The target was a MoaF-like domain-containing protein from Burkholderiales.

Target sequence: MRADQSISNATQYPIGLAFDVTFKEFSVRLTVLASDRLRFDIAEGPFAKTEEVIVAVSLIRPGVFLVSWVEHSGATVVHVEDFSKGTLYSHATLPGGTFLRMEGAINLVN

Starting nanobody (VHH), numbered sequentially along the chain: QVQLVESGGGSVQAGGSLRLSCAASGSISSFRMMAWFRQAPGKGREGVAVIDGIPFYADAVKGRFTISQDNAKNTLYLQMNSLKPEDTAMYYCAALSRTVLNSSKGLIDAMGYWGQGTQVTVSS

The two are predicted to dock like this:
């Protein structure tokens, strides 16, 4: 699936957007709740959970956002969300120090 | 070089409990992540519980299973309570010694150490 054309050139992180990211072993639904707030939903596997997080967002270029947060567990996450390519890069450090580098396809929900 | 050997499997009625053990021939403190996976007949292997600083659990087992480790005994445990027929599976201990995991290979393919498994059968 391709990213929505309007989001492909966005300069503001799009409040109200929901999208799925498919990684090798699990999928995540991300919902933009506010300019500084996301909800993520992981449905399956040992990392399954739903959590709202406070995020920092930077525009890299139209349609491409750098988004980062710290989870309640202490895990840290940095995303590059490239809506122009339909690709998301997620780098996460788990509380025990495992550093996950993940890349997935973006699929818009609504 | 490091070997993982599971034990503690068996047959139990629904609602029962079992404690799985995974003995390591070397120090488990050298592993970055340890985990339990399971595989039911005709299905793919799935992650059940992971310990990486703190424990993580699949939704199907949250509140019923507890992963823990005893570094002095070089042993990983899975306490399984309130067992259900759908928990029937071969259970595998696994360990990751790497600090970085790329998702293109997936967690199963990235785990460098596996036990042979122990069977858990839950009858109704």
């Amino acid at each position: 699936m391709r990213a929505d054309q309007s989001i492909s050139n966005a300069t503001q992180y799009p409040i109200g957007l929901a999208f799925d990211v498919t990684f090798k072993e699990f999928s995540v639904r991300l919902t933009v709740l506010a300019s500084d707030r996301l909800r993520f939903d992981i449905a399956e596997g040992p990392f399954a959970k739903t959590e709202e997080v406070i995020v920092a967002v930077s525009l890299i270029r139209p349609g491409v956002f750098l988004v980062s947060w710290v989870e309640h567990s202490g895990a840290t996450v940095v995303h590059v969300e490239d809506f122009s390519k339909g690709t998301l890069y997620s780098h996460a450090t788990l509380p025990g120090g495992t550093f996950l580098r993940m890349e997935g396809a973006i699929n818009l929900v609504n | 070089q490091v070997q993982l050997v599971e034990s503690g499997g068996g047959s139990v009625q629904a609602g029962g409990s079992l404690r799985l053990s995974c003995a390591a021939s070397g120090s488990i403190s050298s592993f970055r992540m340890m985990a339990w996976f399971r595989q039911a007949p005709g299905k793919g292997r799935e992650g059940v519980a992971v310990i990486d600083g703190i424990p993580f659990y699949a939704d199907a087992v949250k509140g019923r299973f507890t992963i823990s480790q005893d570094n002095a005994k070089n042993t990983l445990y899975l306490q399984m309570n309130s067992l259900k027929p759908e928990d029937t599976a071969m259970y595998y201990c696994a360990a990751l010694s790497r600090t970085v995991l790329n998702s293109s290979k997936g967690l199963i393919d990235a785990m460098g150490y596996w036990g042979q498994g122990t069977q858990v059968t839950v009858s109704s």

All structures and outcomes described here were predicted by computation, and none was measured.

## Mutant 1: R32→Q + V100→E

Binder R32, in CDR1, hydrogen-bonded to the backbone of target G96, while V100, in CDR3, lay against target F99 and R101. Substituting both was predicted to leave binding about the same, and the starting design remained the baseline.

Q32 kept the bond and added packing against target G97 and T98. E100 found no stable partner, and binder T99 and L101 lost their backbone bonds to target F99. Gains elsewhere may have offset this frayed strand pairing.

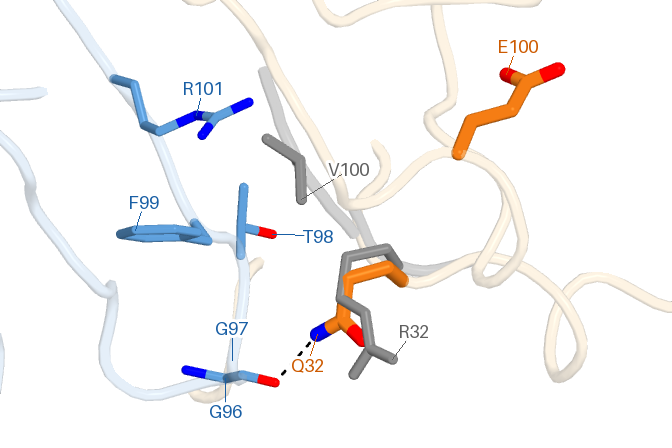
R32→Q + V100→E near target G96, T98, F99 and R101, with old side chains gray, new ones orange and target residues blue. Each close-up shows one of several predicted models, with close polar atoms joined by dashes; only those that persist from model to model count as bonds in the text.

## Mutant 2: M33→L + S103→T + L107→F

Binder M33 touched target T98, S103 bonded to the target backbone at R101 and E103 while touching M102, and the L107 backbone bonded to target E25. The combination was predicted to be harmless but offered no advantage, so it was not kept.

L33 and F107 preserved the old contacts, and both T103 and F107 reached target L100. Backbone pairing with target F99 was lost while binder S104 paired with target R101, suggesting a roughly even trade.

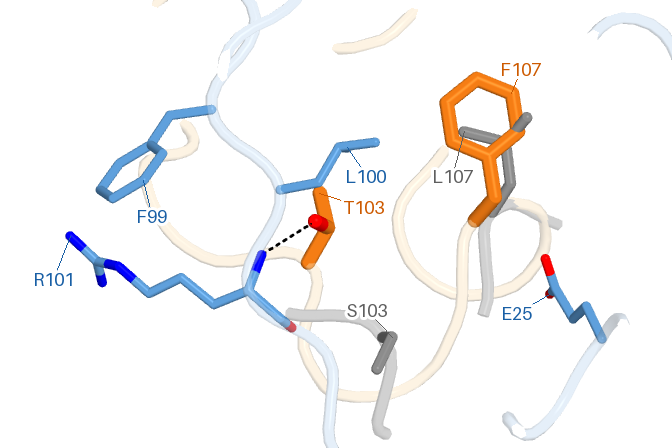
S103→T + L107→F near target E25 and F99 to R101, with the old binder superimposed on the new pose.

## Mutant 3: V50→I + D52→L

In CDR2, V50 rested on target P46 and F47, and D52 hydrogen-bonded to target T98 and the backbone of G96 and G97. This mutant was expected to reduce affinity sharply and was discarded.

It could not be placed reliably on the target. Leucine's side chain cannot accept hydrogen bonds, so loss of the aspartate's polar network was a plausible cause, although the bulkier I50 may have contributed.

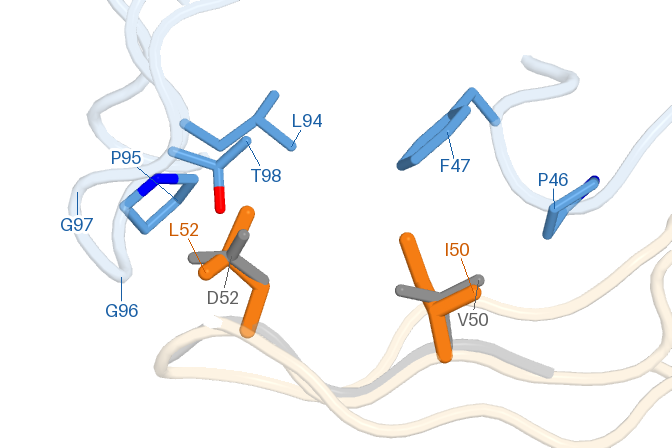
V50→I + D52→L superimposed on the baseline pose, near target P46, F47 and L94 to T98.

## Mutant 4: G53→S + G106→Q

Both binder glycines only grazed the target, G53 at P95 and G96, and G106 at K24 and E25. Replacing them was predicted to weaken binding greatly, and the baseline stood.

No dependable binding geometry emerged, and such faint contacts did not explain the loss. Glycine permits tight turns and close approaches, which either loop may have needed.

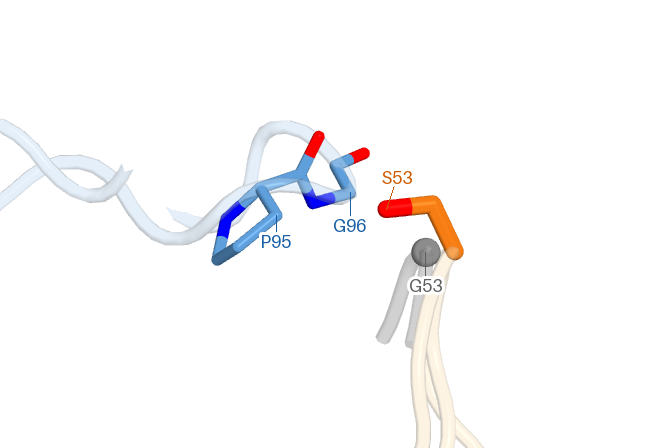
G53→S overlaid on the baseline pose beside target P95 and G96.

## Mutant 5: I54→V + G106→A

Binder I54, in CDR2, leaned on target S73 and P95, while G106 skimmed target K24 and E25. These small substitutions were predicted to be very harmful and were dropped.

The resulting complex was uncertain. Valine may have been too short to fill the isoleucine's place, but a second large loss involving G106 also suggested that this position tolerated side chains poorly.

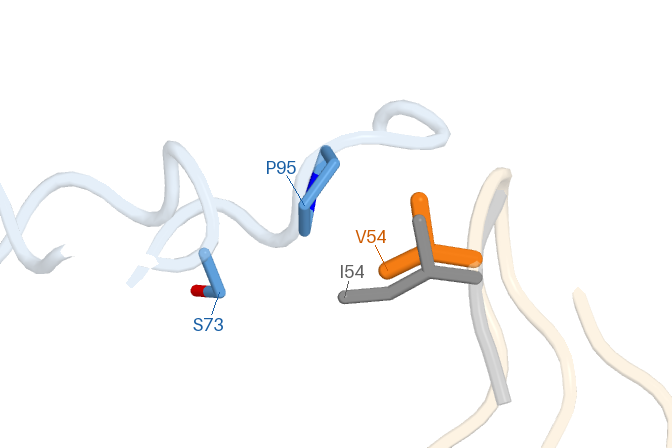
I54→V beside target S73 and P95.

## Mutant 6: M33→L + F56→M

Binder M33 contacted target T98, and the ring of F56, in CDR2, sat against target F47 and P95. Together the substitutions were expected to reduce affinity, leaving the baseline unchanged.

New contacts could not be assigned with confidence. Because mutant 2 had tolerated L33, suspicion fell on the loss of the ring, or on that loss combined with L33. Neither substitution was tested alone.

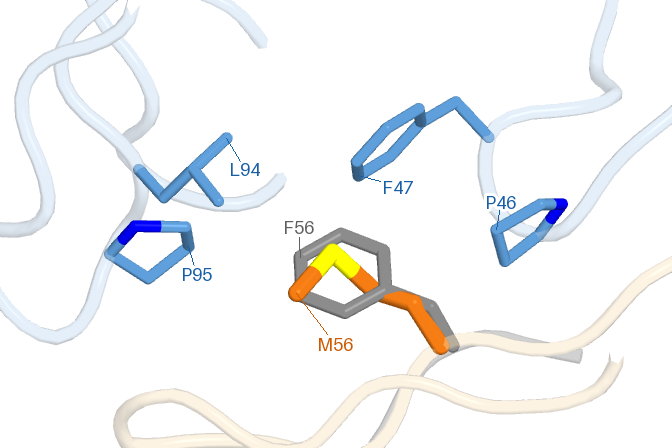
F56→M among target P46, F47, L94 and P95.

## Mutant 7: A58→G + L107→Q

Binder A58 lay against target G45, and L107 bonded through its backbone to target E25. The pair was predicted to weaken binding severely and was set aside.

The nanobody's position became doubtful. Glycine removed a packing methyl group and may have loosened CDR2. Glutamine could in principle keep the backbone bond, so any harm at binder position 107 probably involved packing or loop shape.

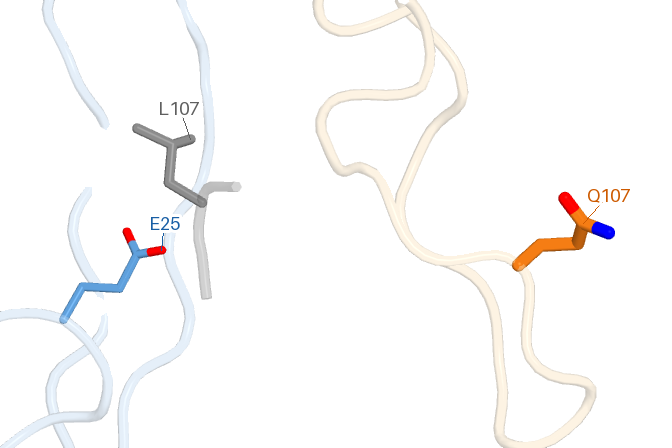
L107→Q placed on the baseline pose beside target E25.

## Mutant 8: L101→Y + L107→F + I108→R

Binder L101 paired its backbone with target F99 and R101 and touched target L100, while the backbones of L107 and I108 held target E25. The triple substitution was predicted to be harmful and was not adopted.

No trustworthy interface resulted. F107 had been tolerated in mutant 2, making the bulky tyrosine on the paired strand or the new charge at position 108 the likelier cause.

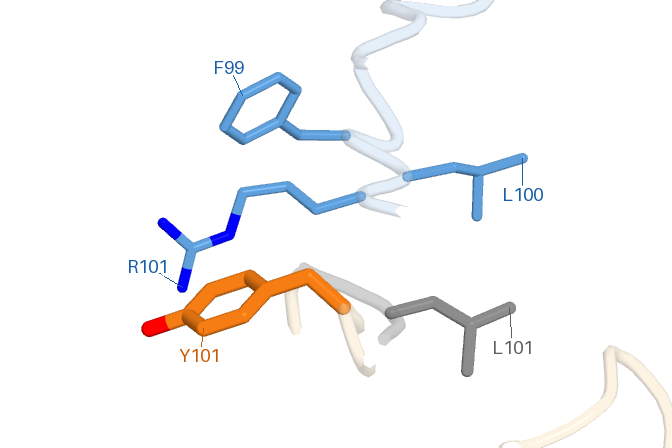
L101→Y against target F99, L100 and R101.

## Mutant 9: L101→V + L107→S

Of these CDR3 leucines, L101 ran alongside the target strand from F99 to R101, and L107 offered its backbone to target E25. Shortening both was expected to reduce affinity greatly, so they were retained.

The mutant had no well-defined placement. Although the leucines hydrogen-bonded only through the main chain, their side chains may have supplied the packing that held it in position.

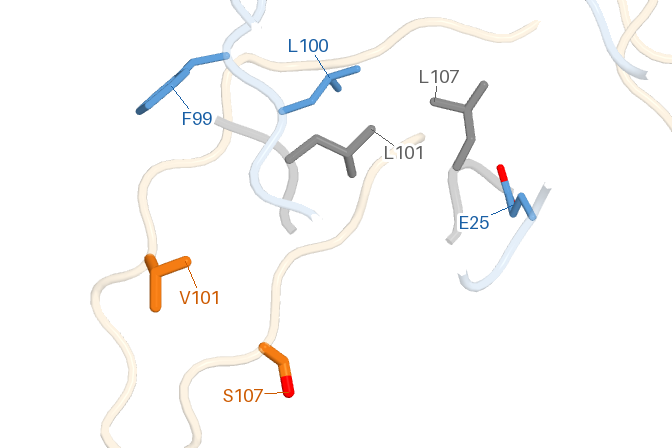
L101→V + L107→S superimposed on the baseline pose, near target E25, F99 and L100.

## Mutant 10: D52→L + F56→V

Binder D52 bonded to the target from G96 to T98, and F56 covered target F47 and P95. Binding was predicted to weaken drastically, and the mutant was rejected.

Its contacts were too uncertain to interpret. Both mutants carrying L52 had now fared very poorly, supporting a role for the carboxylate, though the short V56 might also have fallen out of reach of target F47.

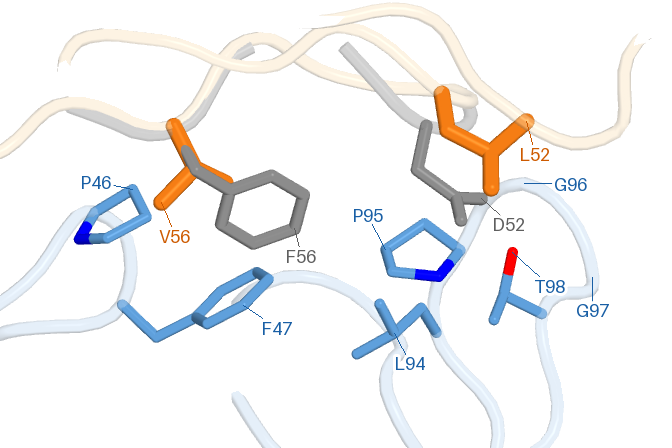
D52→L + F56→V overlaid on the baseline pose, near target P46, F47 and L94 to T98.

## Mutant 11: K105→L + I108→L

In CDR3, K105 made only glancing contact with target K24, and the I108 backbone bonded to target E25. Leucine at both positions was predicted to be harmful, and the baseline held.

No reliable arrangement was found, and the old contacts offered little explanation. Removing a charge or moving a side-chain branch might have altered the loop's conformation.

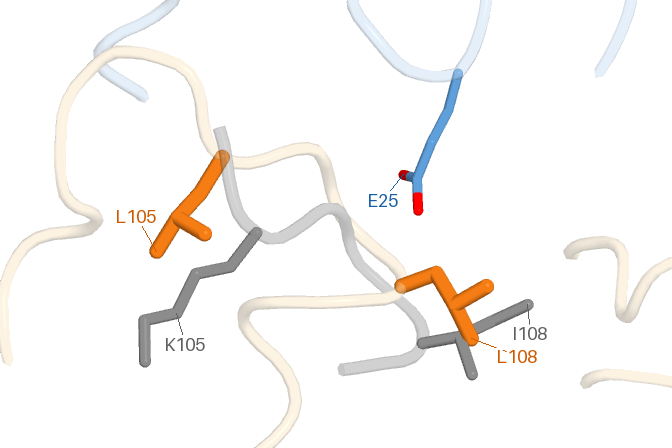
K105→L + I108→L near target E25.

## Mutant 12: L101→W + S103→E

Binder L101 and S103 both paired with the target backbone, and they touched target L100 and M102, respectively. The substitutions were expected to reduce affinity steeply and were abandoned.

The binding mode was unresolved. Tryptophan may have crowded the paired strands, while the new glutamate could have been too long or been repelled by the target's own E103.

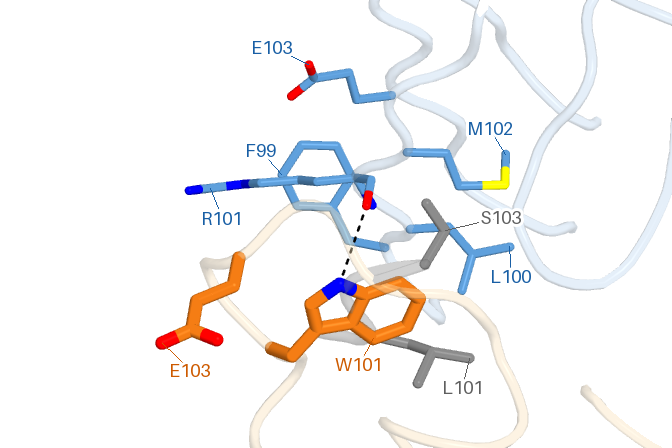
L101→W + S103→E along target F99 to E103.

## Mutant 13: F56→D + L107→I

Binder F56 occupied the nonpolar surface of target F47 and P95, and the L107 main chain engaged target E25. This combination was predicted to be highly harmful and went no further.

No credible complex was obtained. Burying aspartate against nonpolar rings would cost hydration with little in return, a likely source of the loss, although isoleucine's branching might also have disturbed CDR3.

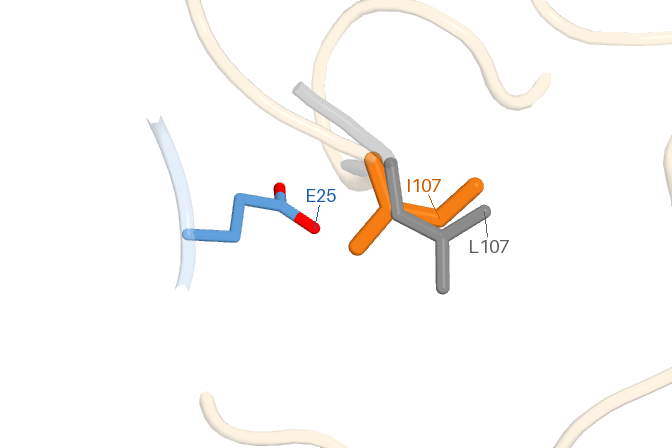
L107→I placed on the baseline pose next to target E25.

## Mutant 14: V50→P + D59→A

Binder V50 met target P46 and F47, whereas D59 only brushed target A43, G45 and A48. These CDR2 substitutions were predicted to weaken binding, and neither was kept.

The mutant's orientation remained unclear. Proline lacks an amide hydrogen and restricts the backbone, so it may have distorted the start of CDR2. A contribution from the lost charge could not be excluded.

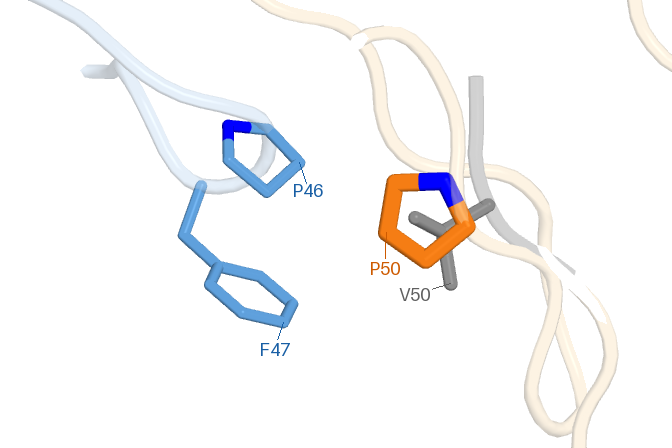
V50→P beside target P46 and F47.

## Mutant 15: F56→L + L107→G

Binder F56 pressed against target F47 and P95, while the backbone of L107 bonded to target E25. A large reduction in affinity was expected from this pair, and the starting design remained the baseline.

The new interface could not be defined. Glutamine, serine, isoleucine and glycine at binder position 107 had all accompanied large losses, suggesting a need for nonpolar bulk of a particular shape. The effect of L56 could not be separated.

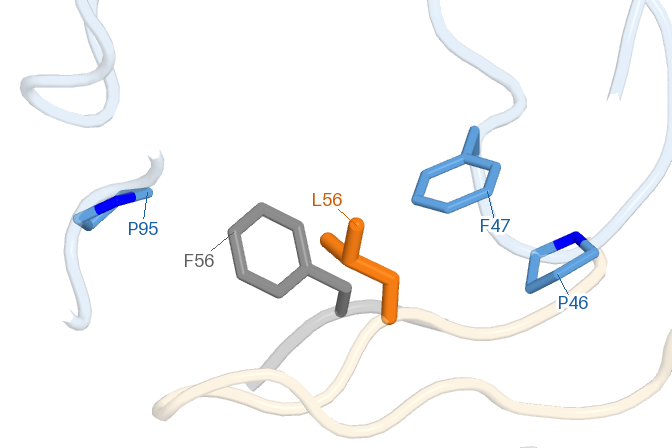
F56→L near target P46, F47 and P95.

## Mutant 16: A58→T + N102→D

Binder A58 touched target G45, and N102, in CDR3, hydrogen-bonded to target R101. The two substitutions were predicted to strengthen binding, and this mutant became the baseline.

T58 packed against both G45 and P46 of the target, and binder F56 also reached P46. D102 formed a salt bridge with target R101, adding a complementary charge with little change in shape. Either the fuller packing or the charge pair could have produced the gain.

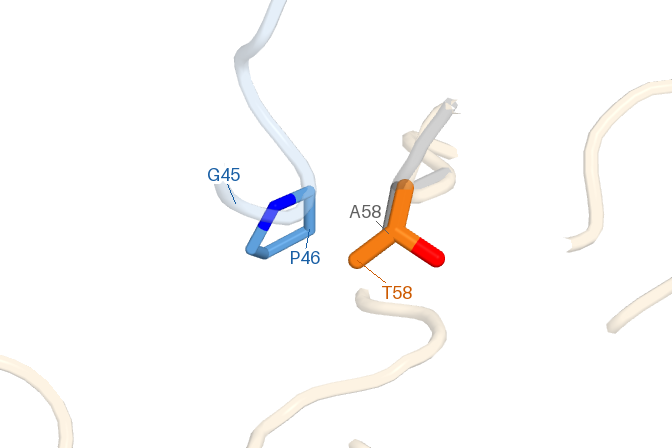
A58→T against target G45 and P46.

## Mutant 17: L96→T + V100→T + S103→T

In the new baseline's CDR3, L96 scarcely reached target T98, V100 lay on target F99 and R101, and S103 engaged target R101 to E103. The threonines were expected to enhance affinity, and all were carried forward.

Binder T96 made no lasting contact, while T100 preserved the valine's packing. T103 kept its main-chain pairing with target R101 and also bonded to that backbone through its hydroxyl. Binder S104 took over the bond to target E103, but D102 lost its salt bridge. Threonine favors extended conformations and may have steadied the strand pairing, although T103 had brought no net gain in mutant 2.

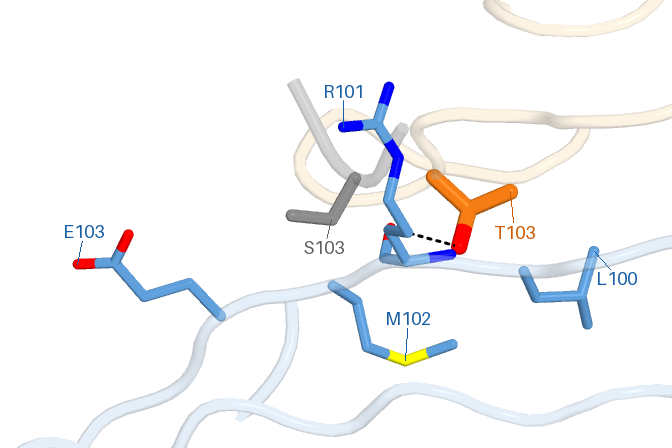
S103→T alongside target L100, R101, M102 and E103.

## Mutant 18: F56→M + M111→L

Binder F56 now touched target P46, F47 and P95, whereas M111, in CDR3, had no persistent target contact. This pair was predicted to be helpful and joined the baseline.

M56 packed only against target F47, which binder L107 now also reached. Binder V50 lost contact with F47, and T58 with target P46. The contacts alone did not explain the gain. Flexible methionine may have allowed repacking around F47, or L111 may have helped indirectly. Since M56 had accompanied a loss in mutant 6, its value may have depended on the surrounding substitutions.

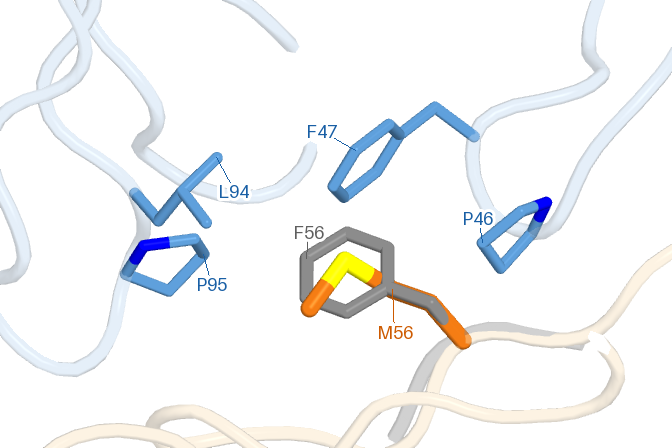
F56→M beside target P46, F47, L94 and P95.

## The resulting design and the target's preferences

Mutant 18 was the best design overall. It carried F56→M + A58→T + L96→T + V100→T + N102→D + S103→T + M111→L, which together were predicted to strengthen binding greatly over the start, with a confidently modelled interface.

Final sequence: QVQLVESGGGSVQAGGSLRLSCAASGSISSFRMMAWFRQAPGKGREGVAVIDGIPMYTDAVKGRFTISQDNAKNTLYLQMNSLKPEDTAMYYCAATSRTTLDTSKGLIDALGYWGQGTQVTVSS

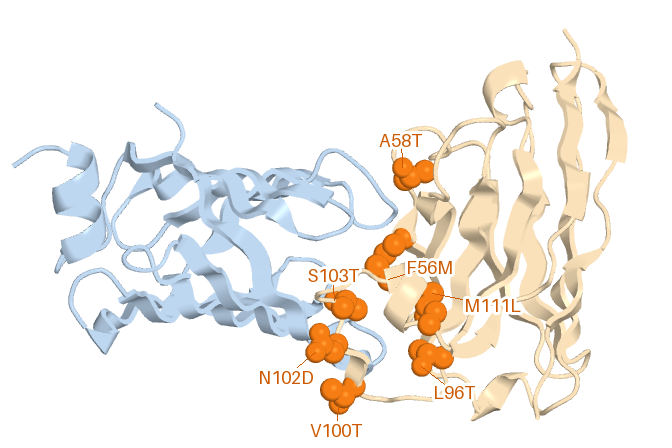
The whole final complex, with the target pale blue, the binder pale orange and side chains that differ from the start as orange spheres.

The predictions favored a CDR3 that paired its backbone with target F99 and R101 through binder positions 99, 101 and 103. Leucine suited position 101, and compact, uncharged residues suited 100 and 103, with threonine at both in the best design. Aspartate at 102 complemented target R101, though its salt bridge did not persist. Farther along, the backbones of binder L107 and I108 held target E25, and leucine at 107 also supplied nonpolar packing against target F47.

In CDR2, the predictions favored aspartate at 52 for hydrogen bonding around target G96 and T98, with nonpolar side chains at 50, 54 and 56 against target P46, P95 and F47, respectively. Binder T58, the Y57 backbone and framework K62 bonded to the target loop from G45 to A48, while methionine or leucine at CDR1 position 33 covered target T98.

The predictions disfavored mutants that replaced binder D52, G106, L101 or I108, put an acidic residue at 56 or 103, or made 107 small, polar or β-branched. Because every mutant combined substitutions, these preferences remained inferences about the individual positions.